# Reading a Nanobody Interface on Ribosomal Protein uS10

## The sequences and the site

The target is the small ribosomal subunit protein uS10 from Mycoplasma, possibly a single domain of it. The protein is a component of the ribosome's small subunit. The binder is a nanobody, a single antibody domain that usually meets its target through three loops, CDR1, CDR2 and CDR3, set on a framework. Both chains are numbered sequentially from their first residue.

Target sequence: MAKVTIKVKAFEASLVDAAALKIVETAKAAGAKVSGPVPLPTKREVFTVLKSVHVNKKSREQFEIRTNKRLIKLAEVSAELMDKLQRLNLPSGVKVEVINK

Starting binder sequence: EVQLQASGGGFVQPGGSLRLSCAASGATDGFVIMGWFRQAPGKEREFVSAISDWDGDRHYYADSVKGRFTISRDNSKNTVYLQMNSLRAEDTATYYCAWLLVDSSGESYLYWGQGTQVTVSS

The two are predicted to dock like this:
Amino acid sequence: MAKVTIKVKAFEASLVDAAALKIVETAKAAGAKVSGPVPLPTKREVFTVLKSVHVNKKSREQFEIRTNKRLIKLAEVSAELMDKLQRLNLPSGVKVEVINK
Amino acid sequence: EVQLQASGGGFVQPGGSLRLSCAASGATDGFVIMGWFRQAPGKEREFVSAISDWDGDRHYYADSVKGRFTISRDNSKNTVYLQMNSLRAEDTATYYCAWLLVDSSGESYLYWGQGTQVTVSS
């Protein structure tokens, strides 16, 4: 019996929750025990861009990228389920990280 | 015990509209994602749309239905709707609602309604 932790990441919250539902559906259909999805803190990255070509004259614009994250823990994961999870057809822009425990 | 009743399927011509409903009976606290899947004969079940309740309602759509389908939820939070517009032959499938509960211990339970058939044919 394997235990697996899945992190689902996307720049849009809508994508991350849709992927989370698809992962839970797949795992439950395969007979695994599922905990979550649980929201993790949103990663916030701020980038500052100078608008002027002159070093001593500063005009700035800030851009923010937010990475939405959900955590799902699976227990009783079969090799077949692990293979299905790696081959899931998820929406574009979703990153899935599978962590074996 | 929660039971889900899906309804609203039928026959419609291409370009037509249908509204699916998924009504829950029983205790409904703890549901965090409510959504729709569909399955055409000979194909795997595929995600269609969902609404989540983490920080207010958020709406999600598969790329194949984005702009044509609208998911919504009534004020009682016991019923979820899928408004399907501009229907195409490839939308023909059995539609299943699925509601995800996460209990106070963090354990997840996925509840399914019975399928409702949608047929798009001239």

No binder described here has been made or tested: the structures are computed, and so are the rankings and every binding effect.

The site on the target has two main parts. One is helical, running from A13 to K28, with E12 in the loop just before it. It offers acids (D17, E25), bases (K22, K28) and greasy residues (L15, A18, L21, V24). The other is the stretch V34, S35, G36, P37, V38 and P39, which passes from strand into loop and is rich in proline and exposed backbone. R70, on another strand, adds a positive charge, and P91 lies in a separate loop.

The model does not settle on a docked pose for the starting design, so its contacts cannot be described with any certainty. This design is the first template. A variant that ranks higher replaces it; otherwise the template stays.

## CDR1 and CDR2 near D17 and P39

The first variant carries one edit in CDR1, F31Y, which adds a hydroxyl to an aromatic ring. It ranks lower than the template, and F31 stays. Neither version has a pose the model trusts, so contacts cannot explain the result.

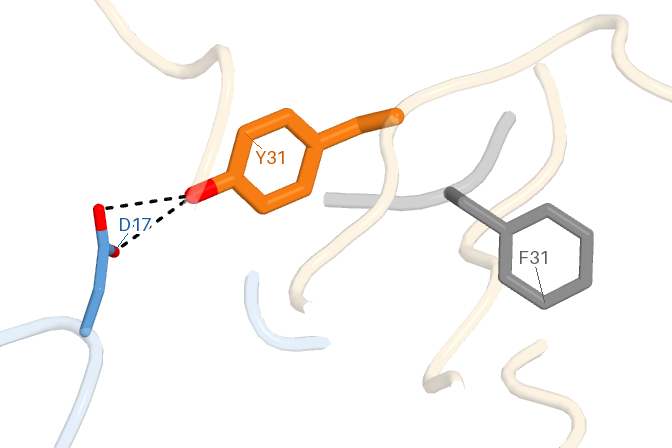
Binder edit F31Y near target residue D17, with the old side chain gray, the new one orange and the target blue; the old binder is laid onto the new pose. Only one of the repeated predictions is pictured each time, with dashes for its possible hydrogen bonds; the text follows the consensus of the predictions, so the two can differ.

In CDR2, the edit W54Y exchanges a large aromatic side chain for a smaller one with a hydroxyl. The variant ranks higher and becomes the template. W54 has no reliable placement, whereas Y54 lies against the target's D17, P37, P39 and R70, and its side chain hydrogen-bonds to the backbone of P37. The hydroxyl, which tryptophan lacks, probably helps here.

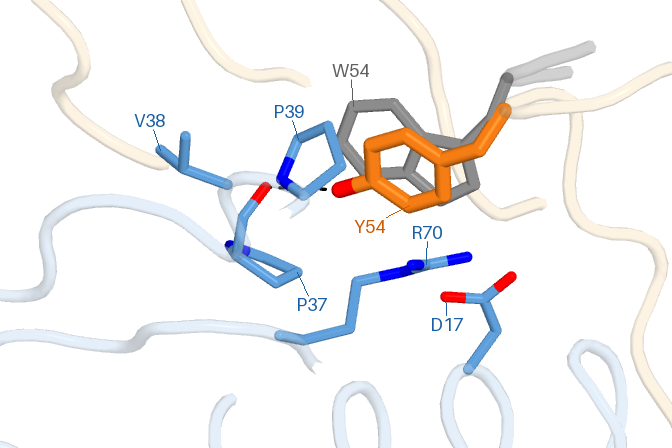
Binder edit W54Y beside target residues D17, P37, P39 and R70.

Four edits come together in the next variant: S52T and Y54D in CDR2, E107Q and Y109H in CDR3. It ranks lower, so the template is unchanged. There, S52 hydrogen-bonds to the target's D17 and Y54 makes the contacts just described, while E107 only grazes V34 and S35, and Y109 does the same to K28. The variant has no trusted pose in which to look for replacements. Y54D may contribute by setting a negative charge near the acid D17, but the edits are not separated.

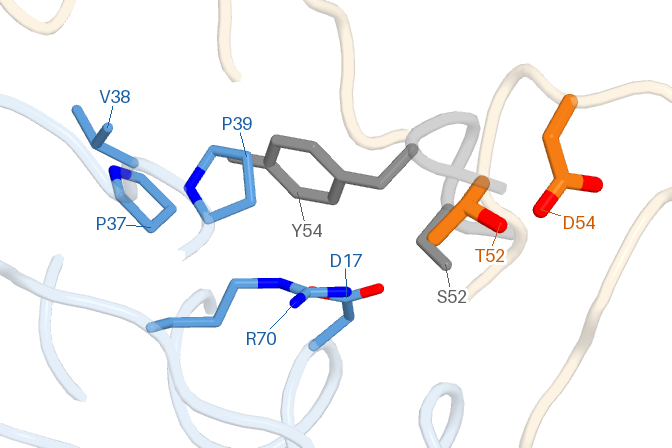
Binder edits Y54D and S52T near target residues D17, P37, P39 and R70, with the variant laid onto the earlier design's pose.

## CDR3 and CDR1 beside the P37 loop

The CDR3 edit V102T keeps the side chain about the same size but makes it polar. The variant ranks level with the template, which is retained. V102 sits against the target's G36; T102 touches both G36 and P37 and adds side-chain hydrogen bonds to their backbone. Elsewhere, F31 gains P39 and R70, and A50 gains A18, but Y54 loses D17 and P37, including its hydrogen bond. The gains and losses may roughly cancel.

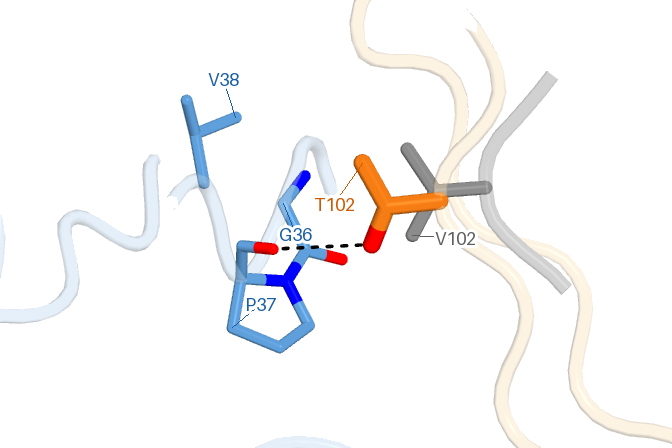
Binder edit V102T beside target residues G36 and P37.

F31Y now appears again, this time on the template that carries Y54. It ranks lower here too, and F31 is kept. In this template F31 has no lasting contact with the target, and the variant has no dependable pose, so the contacts give no clear reason. The added hydroxyl may simply be unwelcome in this setting.

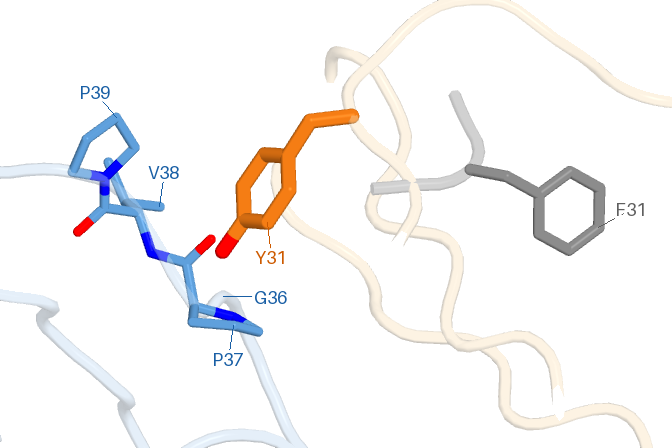
Binder edit F31Y near target residues P37 and P39, with the variant laid onto the earlier design's pose.

Another variant combines D53V and Y54S in CDR2 with V102T and S104P in CDR3. It ranks far higher and becomes the template with all four edits. Y54's broad contacts give way to a single hydrogen bond from S54 to the target's D17. T102 again bonds to the backbone of G36 and P37, F31 again reaches P39 and R70, and A50 again meets A18. R58 loses A13, and S108 loses a backbone-to-backbone bond with V34. Positions 53 and 104 have no lasting contact before or after.

V102T alone brought the same gains at F31 and A50 without a higher rank, so those contacts do not account for the large improvement. It may come from the other three edits or from the combination; nothing here isolates which.

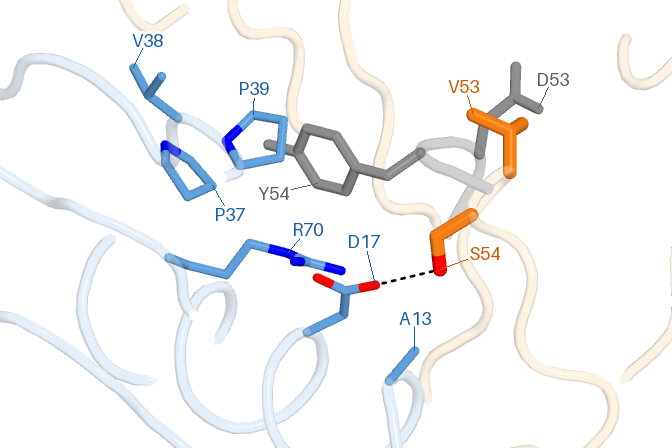
Binder edits Y54S and D53V near target residues D17, P37, P39 and R70.

## CDR2 and CDR1 across D17 and R70

In CDR2, the edit G56S gives a side chain to a residue that had none. The variant ranks far lower, and G56 remains. Neither residue makes a lasting contact with the target, so the interface does not explain the drop. Glycine is unusually flexible, and the loop may depend on that.

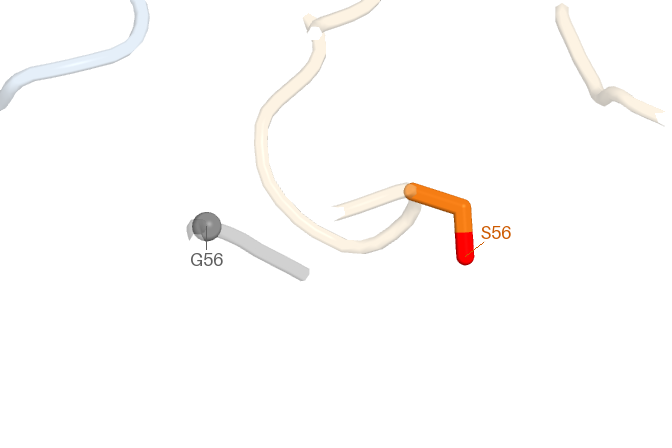
Binder edit G56S, with the old binder laid onto the new pose and no target residue close enough to be drawn.

The edit S52N, also in CDR2, replaces a small polar side chain with a larger one. This variant ranks far lower as well, leaving S52 in place. Yet N52 keeps both the hydrogen bond to the target's D17 and the contact with it, and R58 even gains A13. The listed contacts therefore fail to explain the result; the extra size of asparagine is one possible cause.

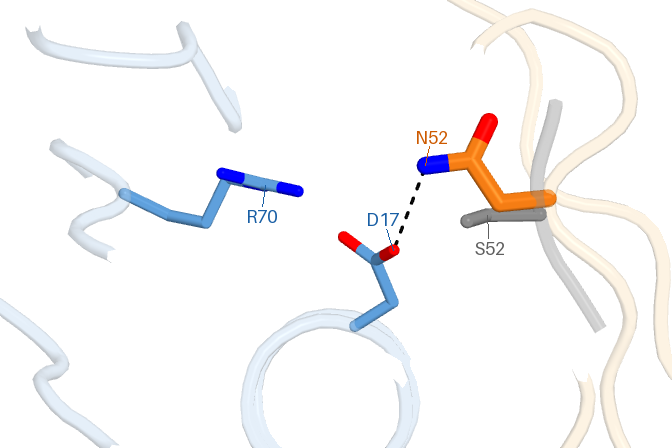
Binder edit S52N beside target residues D17 and R70.

At the CDR1 position, F31W enlarges the aromatic side chain. The variant ranks far lower than the template, which keeps F31. Both residues rest against the same three target residues, P37, P39 and R70, so the contact list shows no difference. The wider tryptophan may fit less comfortably, though that is only an inference from size.

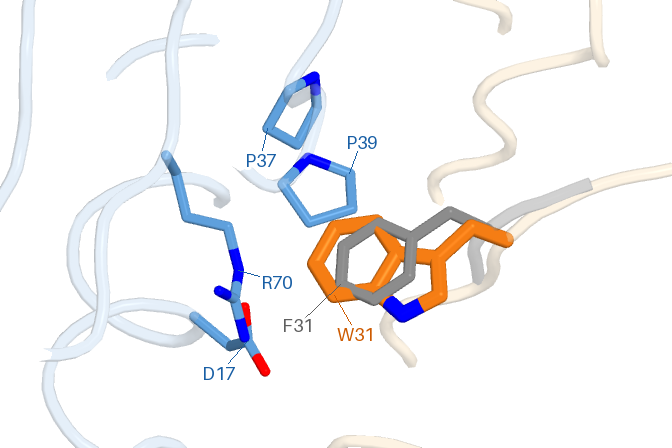
Binder edit F31W beside target residues P37, P39 and R70.

## All three loops across the site

The next variant joins S52R, R58H and H59T in CDR2 with S108K in CDR3. It ranks far lower, and the template stands. S52 holds D17, while R58 and H59 merely brush the start of the target helix. S108 does more: its backbone bonds to K28, its side chain bonds to the backbone of G36, and it lies against V34 and S35. The model finds no reliable pose for the variant. S108K could be harmful because it brings a second positive charge near K28, but the four edits cannot be told apart.

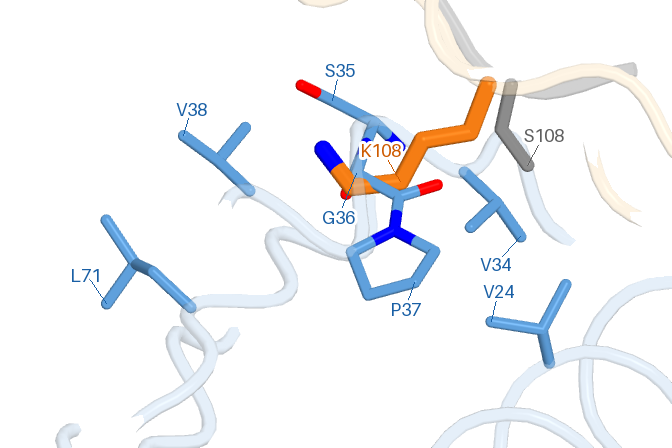
Binder edit S108K near target residues V34, S35, G36 and P37, with the variant laid onto the earlier design's pose.

F31W returns in a group with S54W, L100F and L110Y, which together touch all three CDRs. The variant ranks far lower, and none of the four is kept. In the template, F31 meets P37, P39 and R70; S54 bonds to D17; L100 sits among L21, V24 and P37; and L110 lies on E25 and K28. No trusted pose remains to show what becomes of these contacts. All four replacements are bulkier, so crowding is a reasonable suspicion, with no single edit identified as the cause.

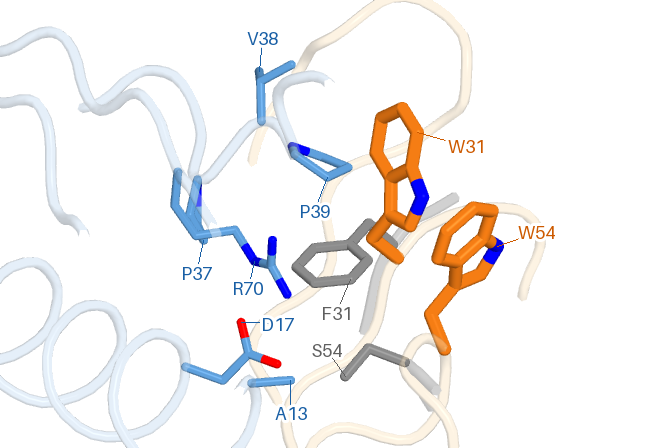
Binder edits F31W and S54W near target residues D17, P37, P39 and R70, with the variant laid onto the earlier design's pose.

F31D and G35Y in CDR1 are next combined with G56V and H59S in CDR2. The result ranks far lower, and the template is again unchanged. F31 has substantial contacts, G35 and H59 only graze L21 and S14 respectively, and G56 has no lasting contact. The variant's pose is unreliable. F31D replaces an aromatic ring with a charge beside two prolines, a likely handicap, but its share of the loss is unknown.

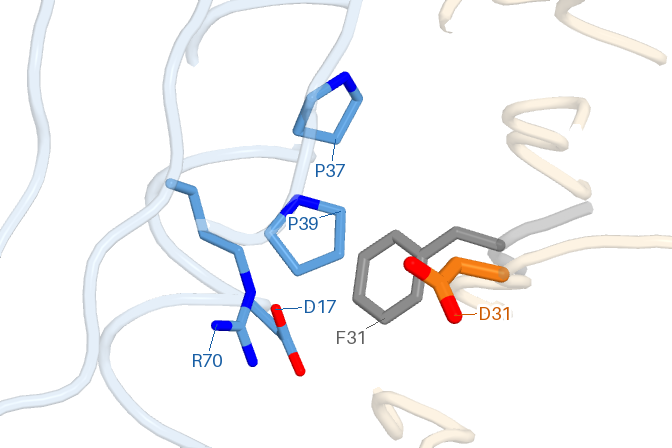
Binder edit F31D near target residues D17, P37, P39 and R70, with the variant laid onto the earlier design's pose.

A set of chemically modest edits follows: R58K in CDR2, with T102S, G106S and L110I in CDR3. This variant also ranks far lower, and the template carries on. T102 bonds to the backbone of G36 and P37, while G106 uses its own backbone to bond to S35 and G36. L110 covers E25 and K28, and R58 lightly touches E12 and S14. With no dependable pose for the variant, the cause stays open. One candidate is G106S, which adds a side chain where the two backbones meet.

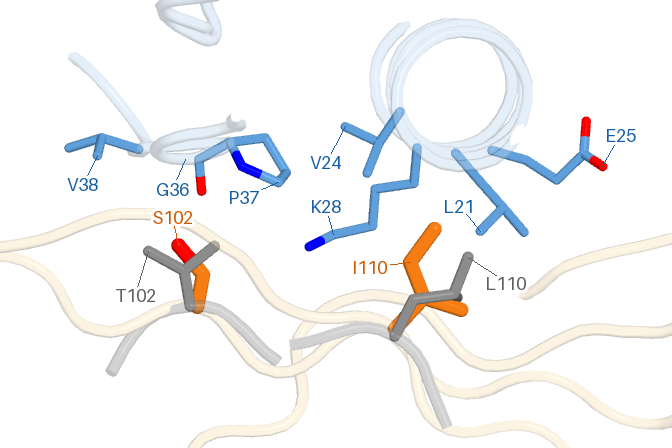
Binder edits T102S and L110I near target residues E25, K28, G36 and P37, with the variant laid onto the earlier design's pose.

F31V, made alone, trades the aromatic ring for a small greasy side chain. It ranks far lower, so F31 stays. The phenylalanine rests on P37, P39 and R70, but the valine variant has no confident placement. Valine is still hydrophobic, which suggests that greasiness is not enough and that the ring or its size matters.

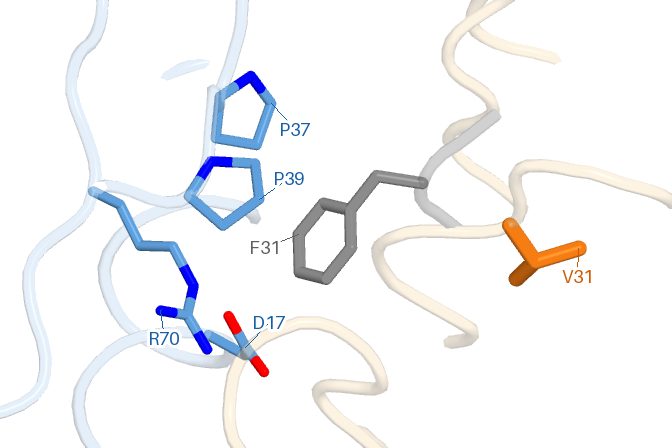
Binder edit F31V near target residues P37, P39 and R70, with the variant laid onto the earlier design's pose.

F31D appears once more, now with T102L, G106S and Y109N in CDR3. The variant ranks far lower, and the template is kept. The contacts at stake are those of F31, the T102 bonds to the backbone of G36 and P37, the G106 backbone bonds to S35 and G36, and a faint touch of Y109 on K28. None can be followed into the variant, whose pose is uncertain. The charge at 31 is again a plausible burden, not a proven one.

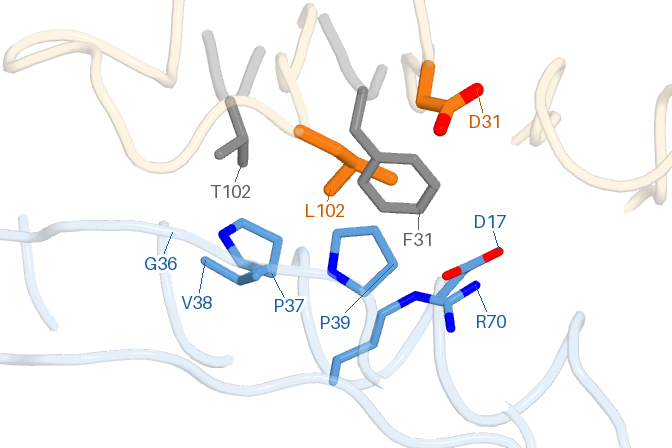
Binder edits T102L and F31D near target residues G36, P37, P39 and R70.

## CDR2 at S14 and CDR3 at G36

In CDR2, D55S replaces an acid with a small neutral side chain. The variant ranks higher and becomes the template. D55 has no lasting contact, and S55 only skims the target's S14, so new contact explains little. Removing a negative charge may help because the acid E12 is close by in the target's sequence.

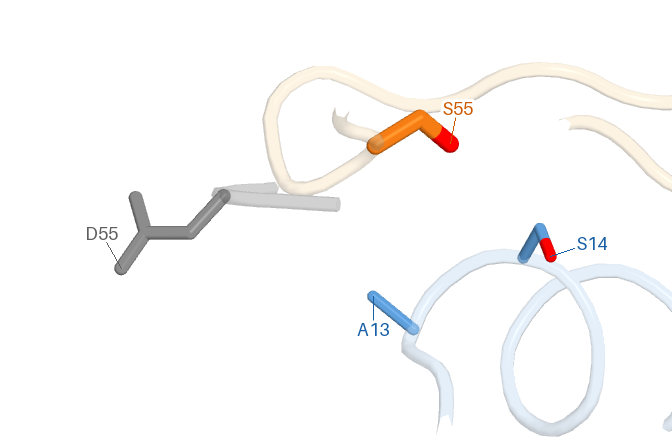
Binder edit D55S near target residues A13 and S14, with the old binder laid onto the new pose.

T102E, a single edit in CDR3, puts a longer, negatively charged side chain in place of threonine. It ranks far lower, and T102 is retained. The threonine touches G36 and P37 and bonds to their backbone; the glutamate variant has no pose the model trusts. Added size and charge both seem unsuited to this spot.

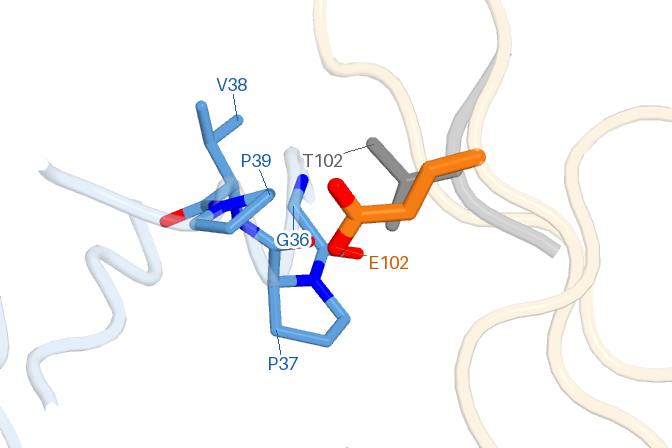
Binder edit T102E near target residues G36, P37 and P39, with the variant laid onto the earlier design's pose.

The best design is therefore the template carrying D55S. It differs from the start by D53V, W54S, D55S, V102T and S104P, ranks far higher, and has a confident predicted interface.

Final binder sequence: EVQLQASGGGFVQPGGSLRLSCAASGATDGFVIMGWFRQAPGKEREFVSAISVSSGDRHYYADSVKGRFTISRDNSKNTVYLQMNSLRAEDTATYYCAWLLTDPSGESYLYWGQGTQVTVSS

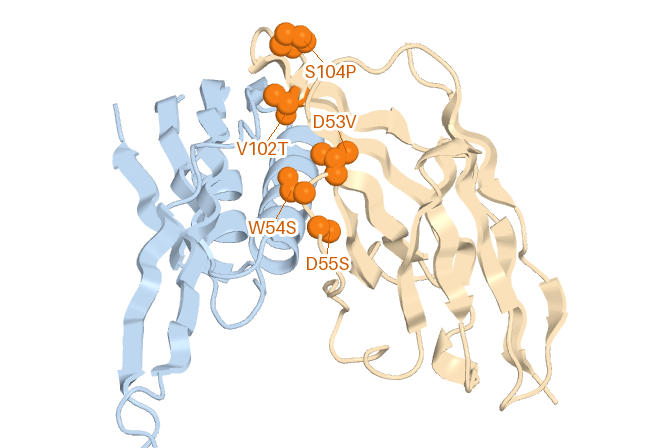
The whole final complex, with the target pale blue, the binder pale orange, and the side chains that differ from the start shown as orange spheres.

## What this target wants from a binder

Against the P37 loop, the predictions favor phenylalanine at 31, set against D17, P39 and R70 in the final design. Tyrosine, tryptophan and valine each rank lower there as single edits; aspartate fails only in groups. At 102, a small side chain is favored. Threonine and valine rank level in the one direct comparison, so the threonine's hydrogen bonds are not clearly decisive, while glutamate is best avoided. G106 and S108 supply backbone bonds to the stretch from K28 to G36. Their replacements were tried only in groups, so keeping them is the cautious choice.

Along the helix, the predictions favor serine at 52, bonded to D17; asparagine alone ranks far lower despite keeping that bond. Position 54 prefers tyrosine to tryptophan, and serine belongs to the much better combination, though its own share is unknown. Serine beats aspartate at 55, and glycine should stay at 56. R58 pairs its positive charge with E12, a sensible match, but histidine and lysine were never tried there alone.

Greasy contacts complete the surface. L100 covers L21, V24 and P37, L110 covers E25 and K28, and I33, F37, F47, A50, Y60 and W112 add further cover over the helix, with Y60 also reaching P91. R45 forms a salt bridge with E25. Changes at 100 and 110 were tested only in groups, and the others in this paragraph not at all, so their value is inferred from contacts. Overall, the predictions favor a fitted aromatic at 31, small side chains facing D17 and G36, and positive charge opposite the target's acids. They advise against extra bulk at 52 and 56, and against negative charge at 55 and 102.